The acyl carrier protein from Lactobacillales poses an awkward chemical problem for an antibody. The site considered here is largely helical and crowded with aspartate and glutamate, yet valine, leucine and isoleucine side chains lie among the acids. A binder must cover this mixed surface while offsetting the cost of taking charged groups out of water.

Target sequence: MTRSEIFTKIADIIADRFEVDRDQINEQLNFKQDLDADSIDFVEFVLELEDTFNAEISDEDAEKLNTIGEVVDYIVAHQEQK

Starting antibody Fv: VH: QVQLQESGPGLVKPSETLSLTCTVSGFTGTRFLDHWVRQAPGKGLEWLGVILSSGRTFYNTPFTSRLTISVDTSKNQFSLKLSSVTAADTAVYYCARLGSGAEIHWGQGTLVTVSS VL: EIVLTQSPDFQSVTPKEKVTITCRASQSVRKRLHWYQQKPDQSPKLLIKHATTLASGIPSRFSGSGSGTDFTLTINSLEAEDAATYYCQQYANNLSTFGQGTKLEIK

Co-folded model of the target and the binder:
Amino acid sequence: MTRSEIFTKIADIIADRFEVDRDQINEQLNFKQDLDADSIDFVEFVLELEDTFNAEISDEDAEKLNTIGEVVDYIVAHQEQK
Amino acid sequence: QVQLQESGPGLVKPSETLSLTCTVSGFTGTRFLDHWVRQAPGKGLEWLGVILSSGRTFYNTPFTSRLTISVDTSKNQFSLKLSSVTAADTAVYYCARLGSGAEIHWGQGTLVTVSS
Amino acid sequence: EIVLTQSPDFQSVTPKEKVTITCRASQSVRKRLHWYQQKPDQSPKLLIKHATTLASGIPSRFSGSGSGTDFTLTINSLEAEDAATYYCQQYANNLSTFGQGTKLEIK
């Protein structure tokens, strides 16, 4: 998948879960600061990412992911072709 | 595929500790949320608490002093301990896991009766 | 504590009718709300997640709507197998509560 396609899928997940207009979603969006996501929200979000991209994200890696851009970069770097 | 099974004593004496284990089979992920929910006979569902795969816990407010939830990832099990039980704690206890596939799976429930 | 109040408590319904169940939260939960179905002697079954998203394997006659404090579960054309008790569940602020339940019976 291209970086743009990955961003689009992640943005759709965010819009569905967090009541955020799709056009307000950019790579600088921060889960803790901008979405007021709690610990459970974050775990559920990571589970959705793992399912969507057929990936497994370690707890250590997940703790480093604060913005959408960081998530996109992570998926691009760890993406396995289908 | 993913299956959850509650186990533990069906009868507990007042003032003692209620202890249940949920055994998870067919699950291959490392990230999950493990919930305990109970239902008193003829009553509605009551959420007790959750443990995250990281070991972090959140307990429903009335239970913060009596409830301990733990997870053993090597055995794919998580547990509930509820101390100082009374007849009001008689209920069917359900375990549930939200995990890989972003799907929740429930156990069948086990009745625990608190009686002398 | 966020209290969820469902309406009605009980409803006797005829197959093929449209059924609407409401859930009102004591404060905003945004979209942090699920709907569950529970049949006698069975565990709960997730129907609708995040207020509006149909769960995997759930028939399209079920739908959810709402955000904030007012939420609705709709069964567009009731089938006999839909006789059950329905619960809303909120999961805001790392905690969760259930509504008191709505029992549907088939006439």

Antibody residues are marked HC for the heavy chain or LC for the light chain, and unmarked residues belong to the target. Numbering is sequential along each chain rather than following an antibody scheme. Every structure and outcome reflects how a prediction model sees the interface, and none is a laboratory measurement. Each mutant is compared with its parent, the best design up to that point.

## Mutant 1: HC 31, 58 and 98

Changing HC Arg31 to Gly, HC Phe58 to Gly and HC Leu98 to Ile gives a much lower predicted affinity. In the parent, HC Arg31 of CDR-H1 lies against Val43, Val46 and Leu47, forms salt bridges with Glu50 and Asp59, and hydrogen bonds to the Ile57 backbone. Glycine keeps almost none of this. HC Gly58 gives up Ser39, and HC Ile98 only grazes Glu44 and Leu47, where leucine fitted closely. Any of these losses could contribute.

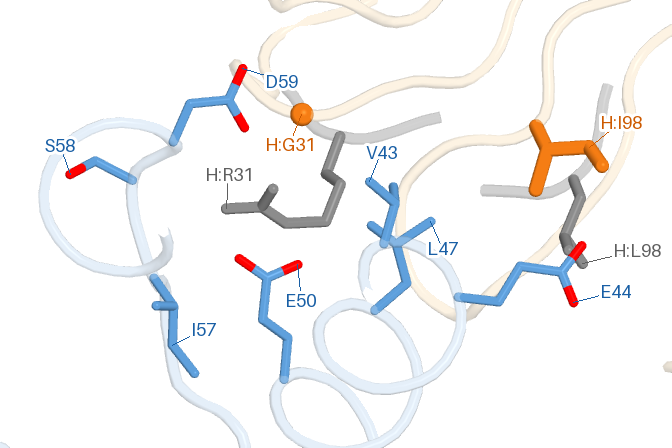
HC Arg31 to Gly and HC Leu98 to Ile, with old side chains in gray, new ones in orange, and target residues including Leu47, Glu50 and Asp59 in blue. These views use one predicted model apiece and draw its polar contacts as dashes; the description keeps to bonds found in a majority of the models.

## Mutant 2: HC 31 and 33, LC 31

With HC Arg31 to His, HC Leu33 to Phe and LC Lys31 to Asn, the antibody is expected to be a far weaker binder. It cannot be placed reliably on the target, so its new contacts are unknown. The substitutions remove positive charges near Glu50, Asp59 and Glu19 and add bulk beside Val43, all plausible liabilities.

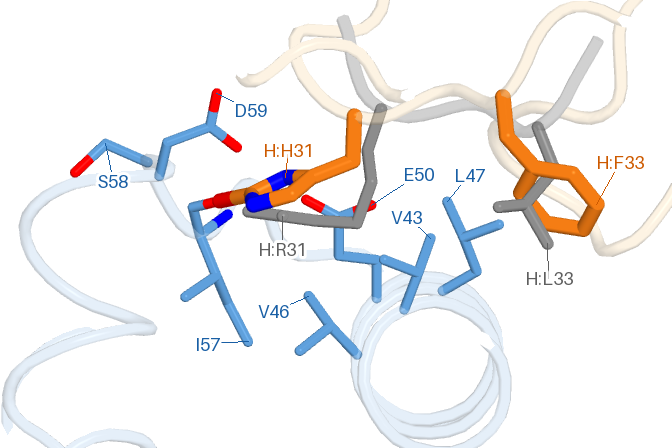
HC Arg31 to His and HC Leu33 to Phe, shown with Val43, Glu50 and Asp59.

## Mutant 3: HC 99, LC 94

The predicted effect of HC Gly99 to Gln together with LC Asn94 to Asp is negative. HC Gln99, like the glycine, hardly reaches Leu47. In CDR-L3, LC Asp94 preserves the asparagine's hydrogen bonds to Asp38 and to the backbone of Ser39 and Ile40, but sets a carboxylate close to Asp38. Repulsion between like charges is a likely cause.

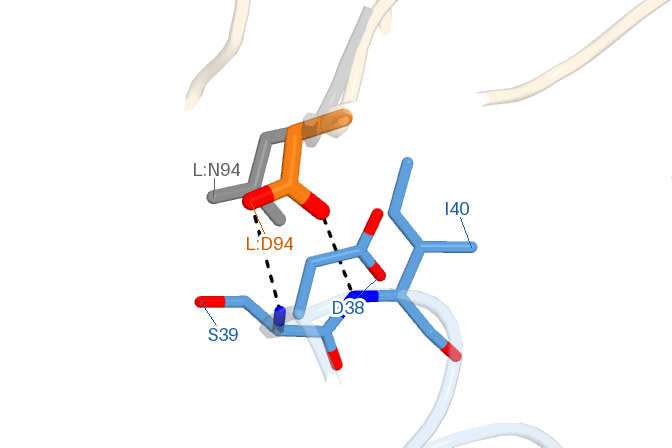
LC Asn94 to Asp beside Asp38, Ser39 and Ile40.

## Mutant 4: HC 99 and 101, LC 32

Combining HC Gly99 to Pro, HC Gly101 to Leu and LC Arg32 to Ser is predicted to be very harmful. No dependable bound structure emerges. Serine cannot reproduce the salt bridge from LC Arg32 to Asp41, and replacing both glycines may restrict the shapes open to CDR-H3, but these explanations remain conjecture.

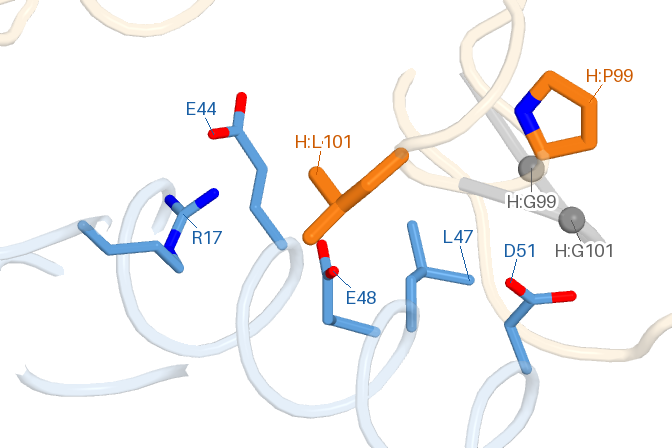
HC Gly99 to Pro and HC Gly101 to Leu, overlaid on the parent's pose near Glu44, Leu47 and Asp51.

## Mutant 5: HC 30 and 31

On changing HC Thr30 to Tyr and HC Arg31 to Ile, the modelled interaction gets stronger. HC Tyr30 trades a hydrogen bond to Glu56 for broad contact along the loop of Glu56, Ile57 and Ser58. HC Ile31 gives up the arginine's salt bridges but rests against Val46, Leu47, Ser58 and Asp59. Elsewhere, HC Ser53 gains a hydrogen bond to Asp59, and LC Arg32 a salt bridge to Asp38.

Close packing can apparently compensate for lost charge pairs even on this acidic surface, although the substitutions are not separated here. Both are carried into the new parent.

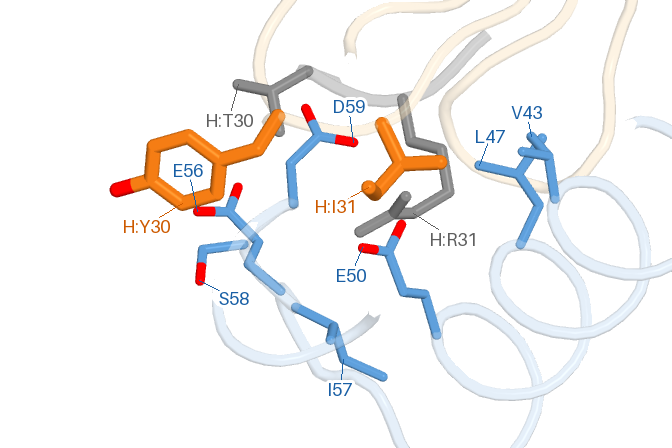
HC Thr30 to Tyr and HC Arg31 to Ile near Leu47 and the stretch from Glu56 to Asp59.

## Mutant 6: HC 31, 32 and 100

For HC Ile31 to Tyr, HC Phe32 to Asp and HC Ser100 to Ile, predicted affinity is far lower. HC Tyr31 reaches Val43 and Ala62 but leaves Leu47 and Ser58, while neighbouring HC Tyr30 loses Ile57 and Ser58. HC Asp32 brings negative charge toward an acidic target without finding a stable partner. Disturbance of CDR-H1 may outweigh the new contact of HC Ile100 with Glu50 and Asp51.

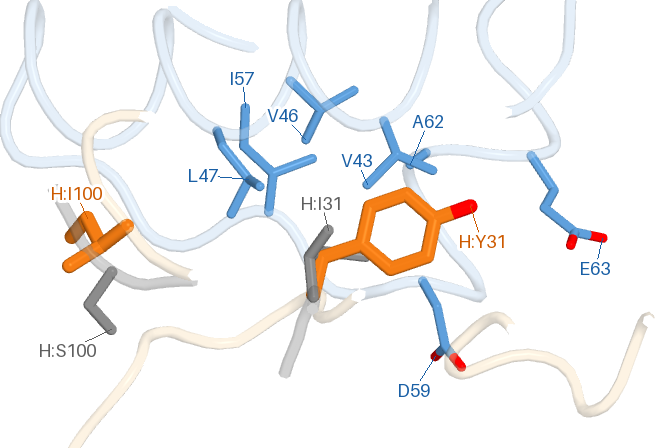
HC Ile31 to Tyr and HC Ser100 to Ile, shown with Val43, Leu47, Asp59 and Ala62.

## Mutant 7: HC 31, LC 92 and 94

Together, HC Ile31 to Arg, LC Ala92 to Val and LC Asn94 to Tyr have a strongly negative predicted effect. HC Arg31 recovers its original salt bridges, and LC Val92 makes no lasting contact. LC Tyr94 leans on Asp38 and Ile40 but lacks the asparagine's hydrogen bonds, and the link from HC Ser53 to Asp59 also disappears. The restored charge seems insufficient to offset the other changes.

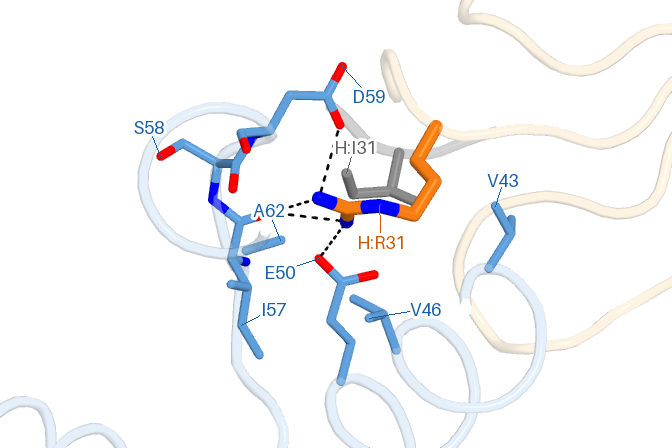
HC Ile31 to Arg among Val43, Val46, Glu50 and Asp59.

## Mutant 8: HC 31, LC 31

The mutant carrying HC Ile31 to Ala and LC Lys31 to Tyr is expected to be a much weaker binder. HC Ala31 retains Leu47 but is apparently too short for Val46, Ser58 and Asp59. LC Tyr31 still lies against Glu19, yet cannot form the lysine's salt bridge to Asp16. Packing and charge pairing thus diminish together, and either may matter.

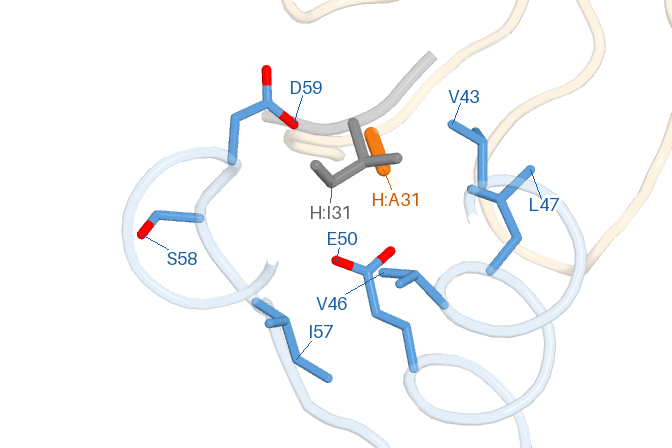
HC Ile31 to Ala, shown with Val46, Leu47, Ser58 and Asp59.

## Mutant 9: HC 33, LC 94

After HC Leu33 to Ile and LC Asn94 to His, the modelled interaction gets much weaker. HC Ile33 keeps Val43 and adds Ile40. LC His94 retains its contacts with Asp38 but loses the hydrogen bonds to the backbone of Ser39 and Ile40. A compact amide probably suits this start of a target helix better than a ring does, though packing lost by HC Tyr30 and HC Leu52 may also count.

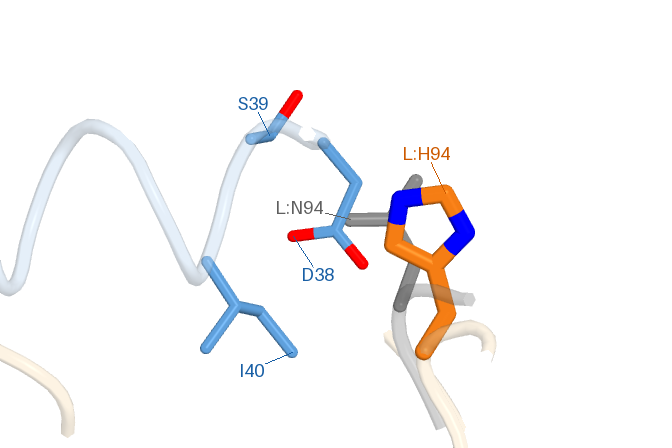
LC Asn94 to His next to Asp38, Ser39 and Ile40.

## Mutant 10: HC 53, LC 31

Pairing HC Ser53 to His with LC Lys31 to His is predicted to be harmful. HC His53 maintains the hydrogen bond to Asp59. LC His31 forms hydrogen bonds with Glu19, but the Asp16 salt bridge goes, as do the bonds from LC Ser67 to Glu19 and LC Tyr91 to Glu44. Since LC Arg30 meanwhile gains a salt bridge to Asp36, the contacts offer no clear explanation.

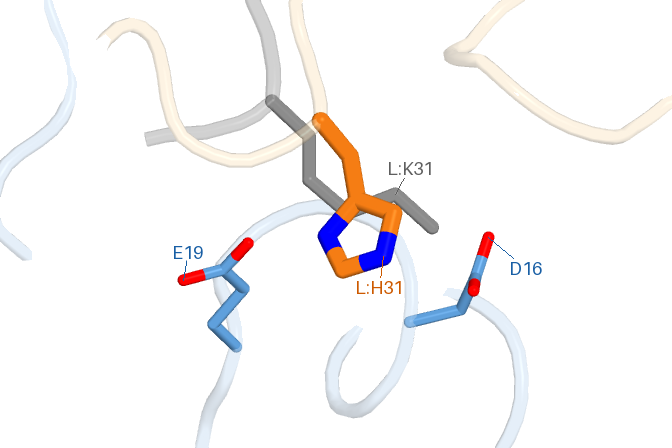
LC Lys31 to His with Asp16 and Glu19.

## Mutant 11: HC 29, LC 32

HC Gly29 to Tyr and LC Arg32 to His leave predicted affinity much lower. HC Tyr29 finds no consistent partner. In the parent, LC Arg32 of CDR-L1 pairs with Asp38 and Asp41, whereas histidine only touches and hydrogen bonds to Asp41. A shorter, mostly neutral side chain is probably a poor match for these clustered carboxylates.

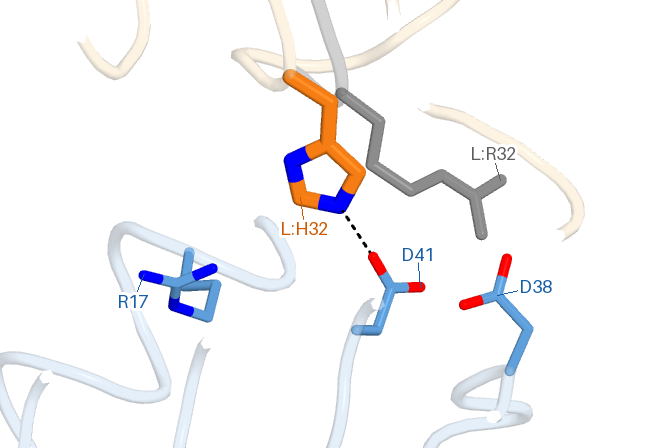
LC Arg32 to His near Arg17, Asp38 and Asp41.

## Mutant 12: HC 33 and 53

Substituting HC Leu33 to Tyr and HC Ser53 to Met has a large negative predicted effect. HC Tyr33 adds contact with Ile40 and a hydrogen bond to Glu44, but HC Leu52 loses Ser39 and Val43, perhaps displaced by the ring. HC Met53 touches Asp59 without the serine's hydrogen bond. The larger side chains may gain their contacts at the expense of the surrounding fit.

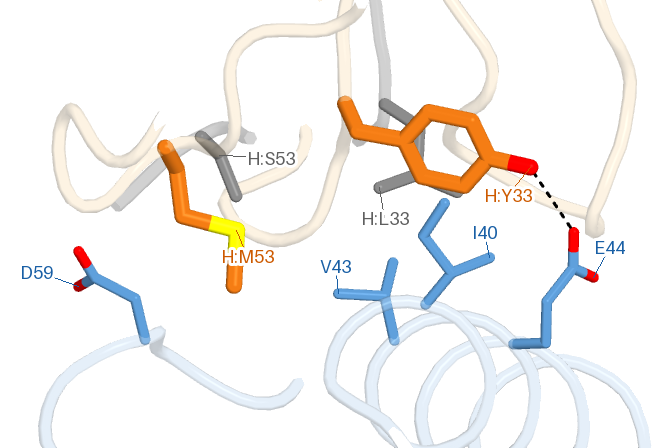
HC Leu33 to Tyr and HC Ser53 to Met, shown with Ile40, Val43, Glu44 and Asp59.

## Mutant 13: HC 101, LC 94

HC Gly101 to Tyr with LC Asn94 to His is expected to yield a far weaker binder. The complex is too uncertain for contacts to be assigned. LC His94 may again forfeit bonds to the target backbone, as in mutant 9, and CDR-H3 may not accommodate tyrosine where a glycine merely skirts Asp51.

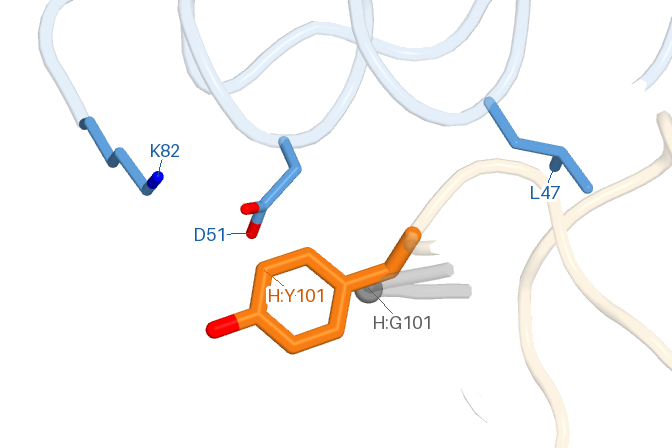
HC Gly101 to Tyr, superimposed on the parent's pose near Leu47, Asp51 and Lys82.

## Mutant 14: HC 58, LC 95

The substitutions HC Phe58 to Tyr and LC Leu95 to Met are predicted to be harmless, leaving modelled affinity about the same. HC Tyr58 stays against Ser39 and adds a hydrogen bond to it, which may simply replace one made with water. LC Met95, like leucine, sits at the fringe of Ile40. Neither is carried forward.

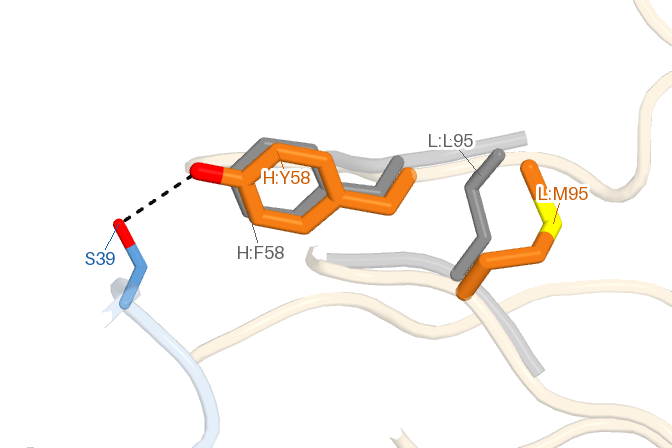
HC Phe58 to Tyr and LC Leu95 to Met, shown with Ser39.

## Mutant 15: HC 53, LC 30 and 91

With HC Ser53 to Gly, LC Arg30 to His and LC Tyr91 to His, predicted affinity is higher. LC His91 keeps the tyrosine's hydrogen bond and contact with Glu44 and also meets Ile40. LC His30 bonds to Glu19 in place of the arginine's links to Asp41 and the Leu35 backbone, while HC Gly53 loses the bond to Asp59. The histidines may fit better, but with salt bridges also lost, the contacts do not fully explain the gain. This mutant becomes the parent.

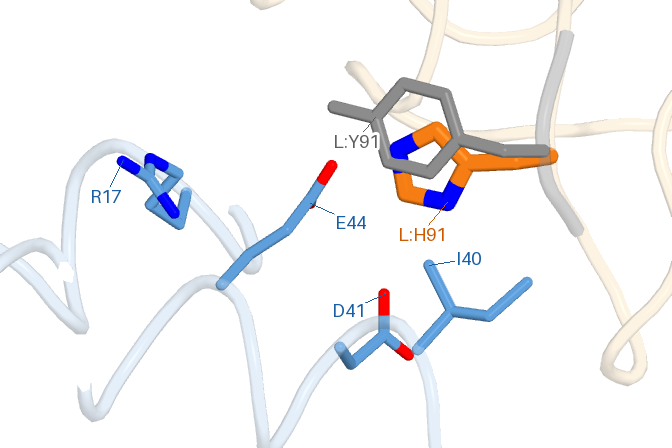
LC Tyr91 to His among Arg17, Ile40, Asp41 and Glu44.

## Mutant 16: HC 53 and 102

Changing HC Gly53 to Ser and HC Ala102 to Leu is predicted to be helpful. HC Ser53 restores the hydrogen bond to Asp59. In CDR-H3, alanine reaches only Leu47, whereas HC Leu102 spans Glu44, Leu47 and Glu48, plausibly covering the methylene groups of the glutamates. Either substitution could account for the improvement, and both are kept.

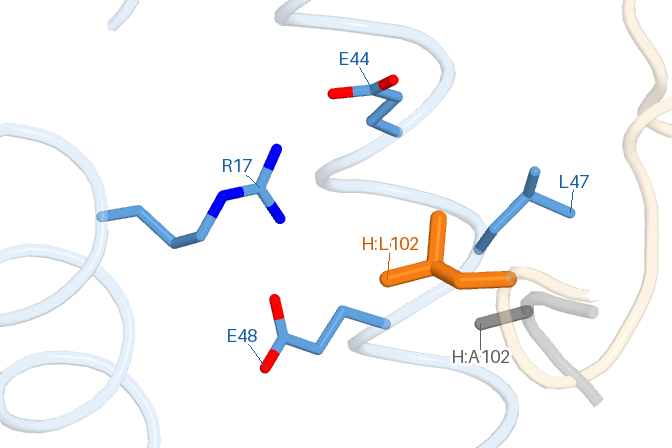
HC Ala102 to Leu against Glu44, Leu47 and Glu48.

## What the target asks of a binder

Mutant 16 is the best design overall, with a predicted affinity far above that of the start. It differs from the start by HC Tyr30, HC Ile31, HC Leu102, LC His30 and LC His91.

Final sequence: VH: QVQLQESGPGLVKPSETLSLTCTVSGFTGYIFLDHWVRQAPGKGLEWLGVILSSGRTFYNTPFTSRLTISVDTSKNQFSLKLSSVTAADTAVYYCARLGSGLEIHWGQGTLVTVSS VL: EIVLTQSPDFQSVTPKEKVTITCRASQSVHKRLHWYQQKPDQSPKLLIKHATTLASGIPSRFSGSGSGTDFTLTINSLEAEDAATYYCQQHANNLSTFGQGTKLEIK

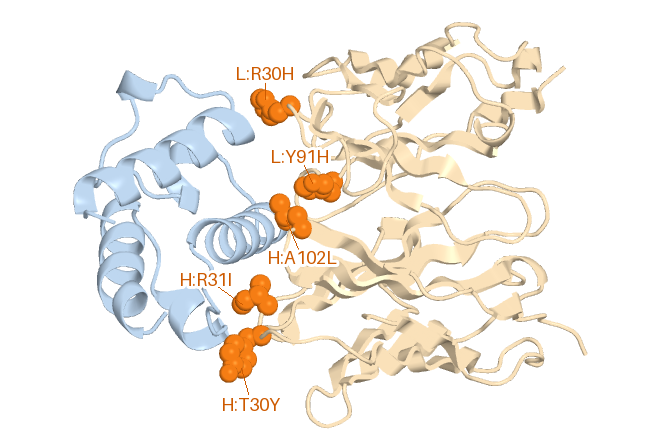
The whole final complex, with the target in pale blue, the antibody in pale orange and the side chains that differ from the start as orange spheres.

Because substitutions come in groups, preferences at single positions are inferences. On the heavy chain, the predictions favor medium-sized aliphatic side chains over the helical face bearing Val43, Val46 and Leu47, supplied by HC Ile31, HC Leu33, HC Leu52, HC Leu98 and HC Leu102. Beside these, they favor an aromatic HC Tyr30 along the target loop and a small hydrogen bond donor, HC Ser53, at Asp59. HC 58 appears to accept phenylalanine or tyrosine.

On the light chain, the predictions favor polar groups: positive charge at LC Lys31 near Asp16 and Glu19 and at LC Arg32 against Asp41, and the neutral amide of LC Asn94 at Asp38 and Ser39. Histidines at LC 30 and LC 91 belong to the favored combination, though their individual roles are uncertain.

The predictions argue against very small or aromatic residues at HC 31, rings at HC 33, bulk at HC 53 or HC 101, an acid or ring at LC 94, and loss of charge at LC 31 or LC 32. For all the target's acidity, they favor positive charge at selected positions, combined with closely fitted nonpolar side chains over its hydrophobic patch.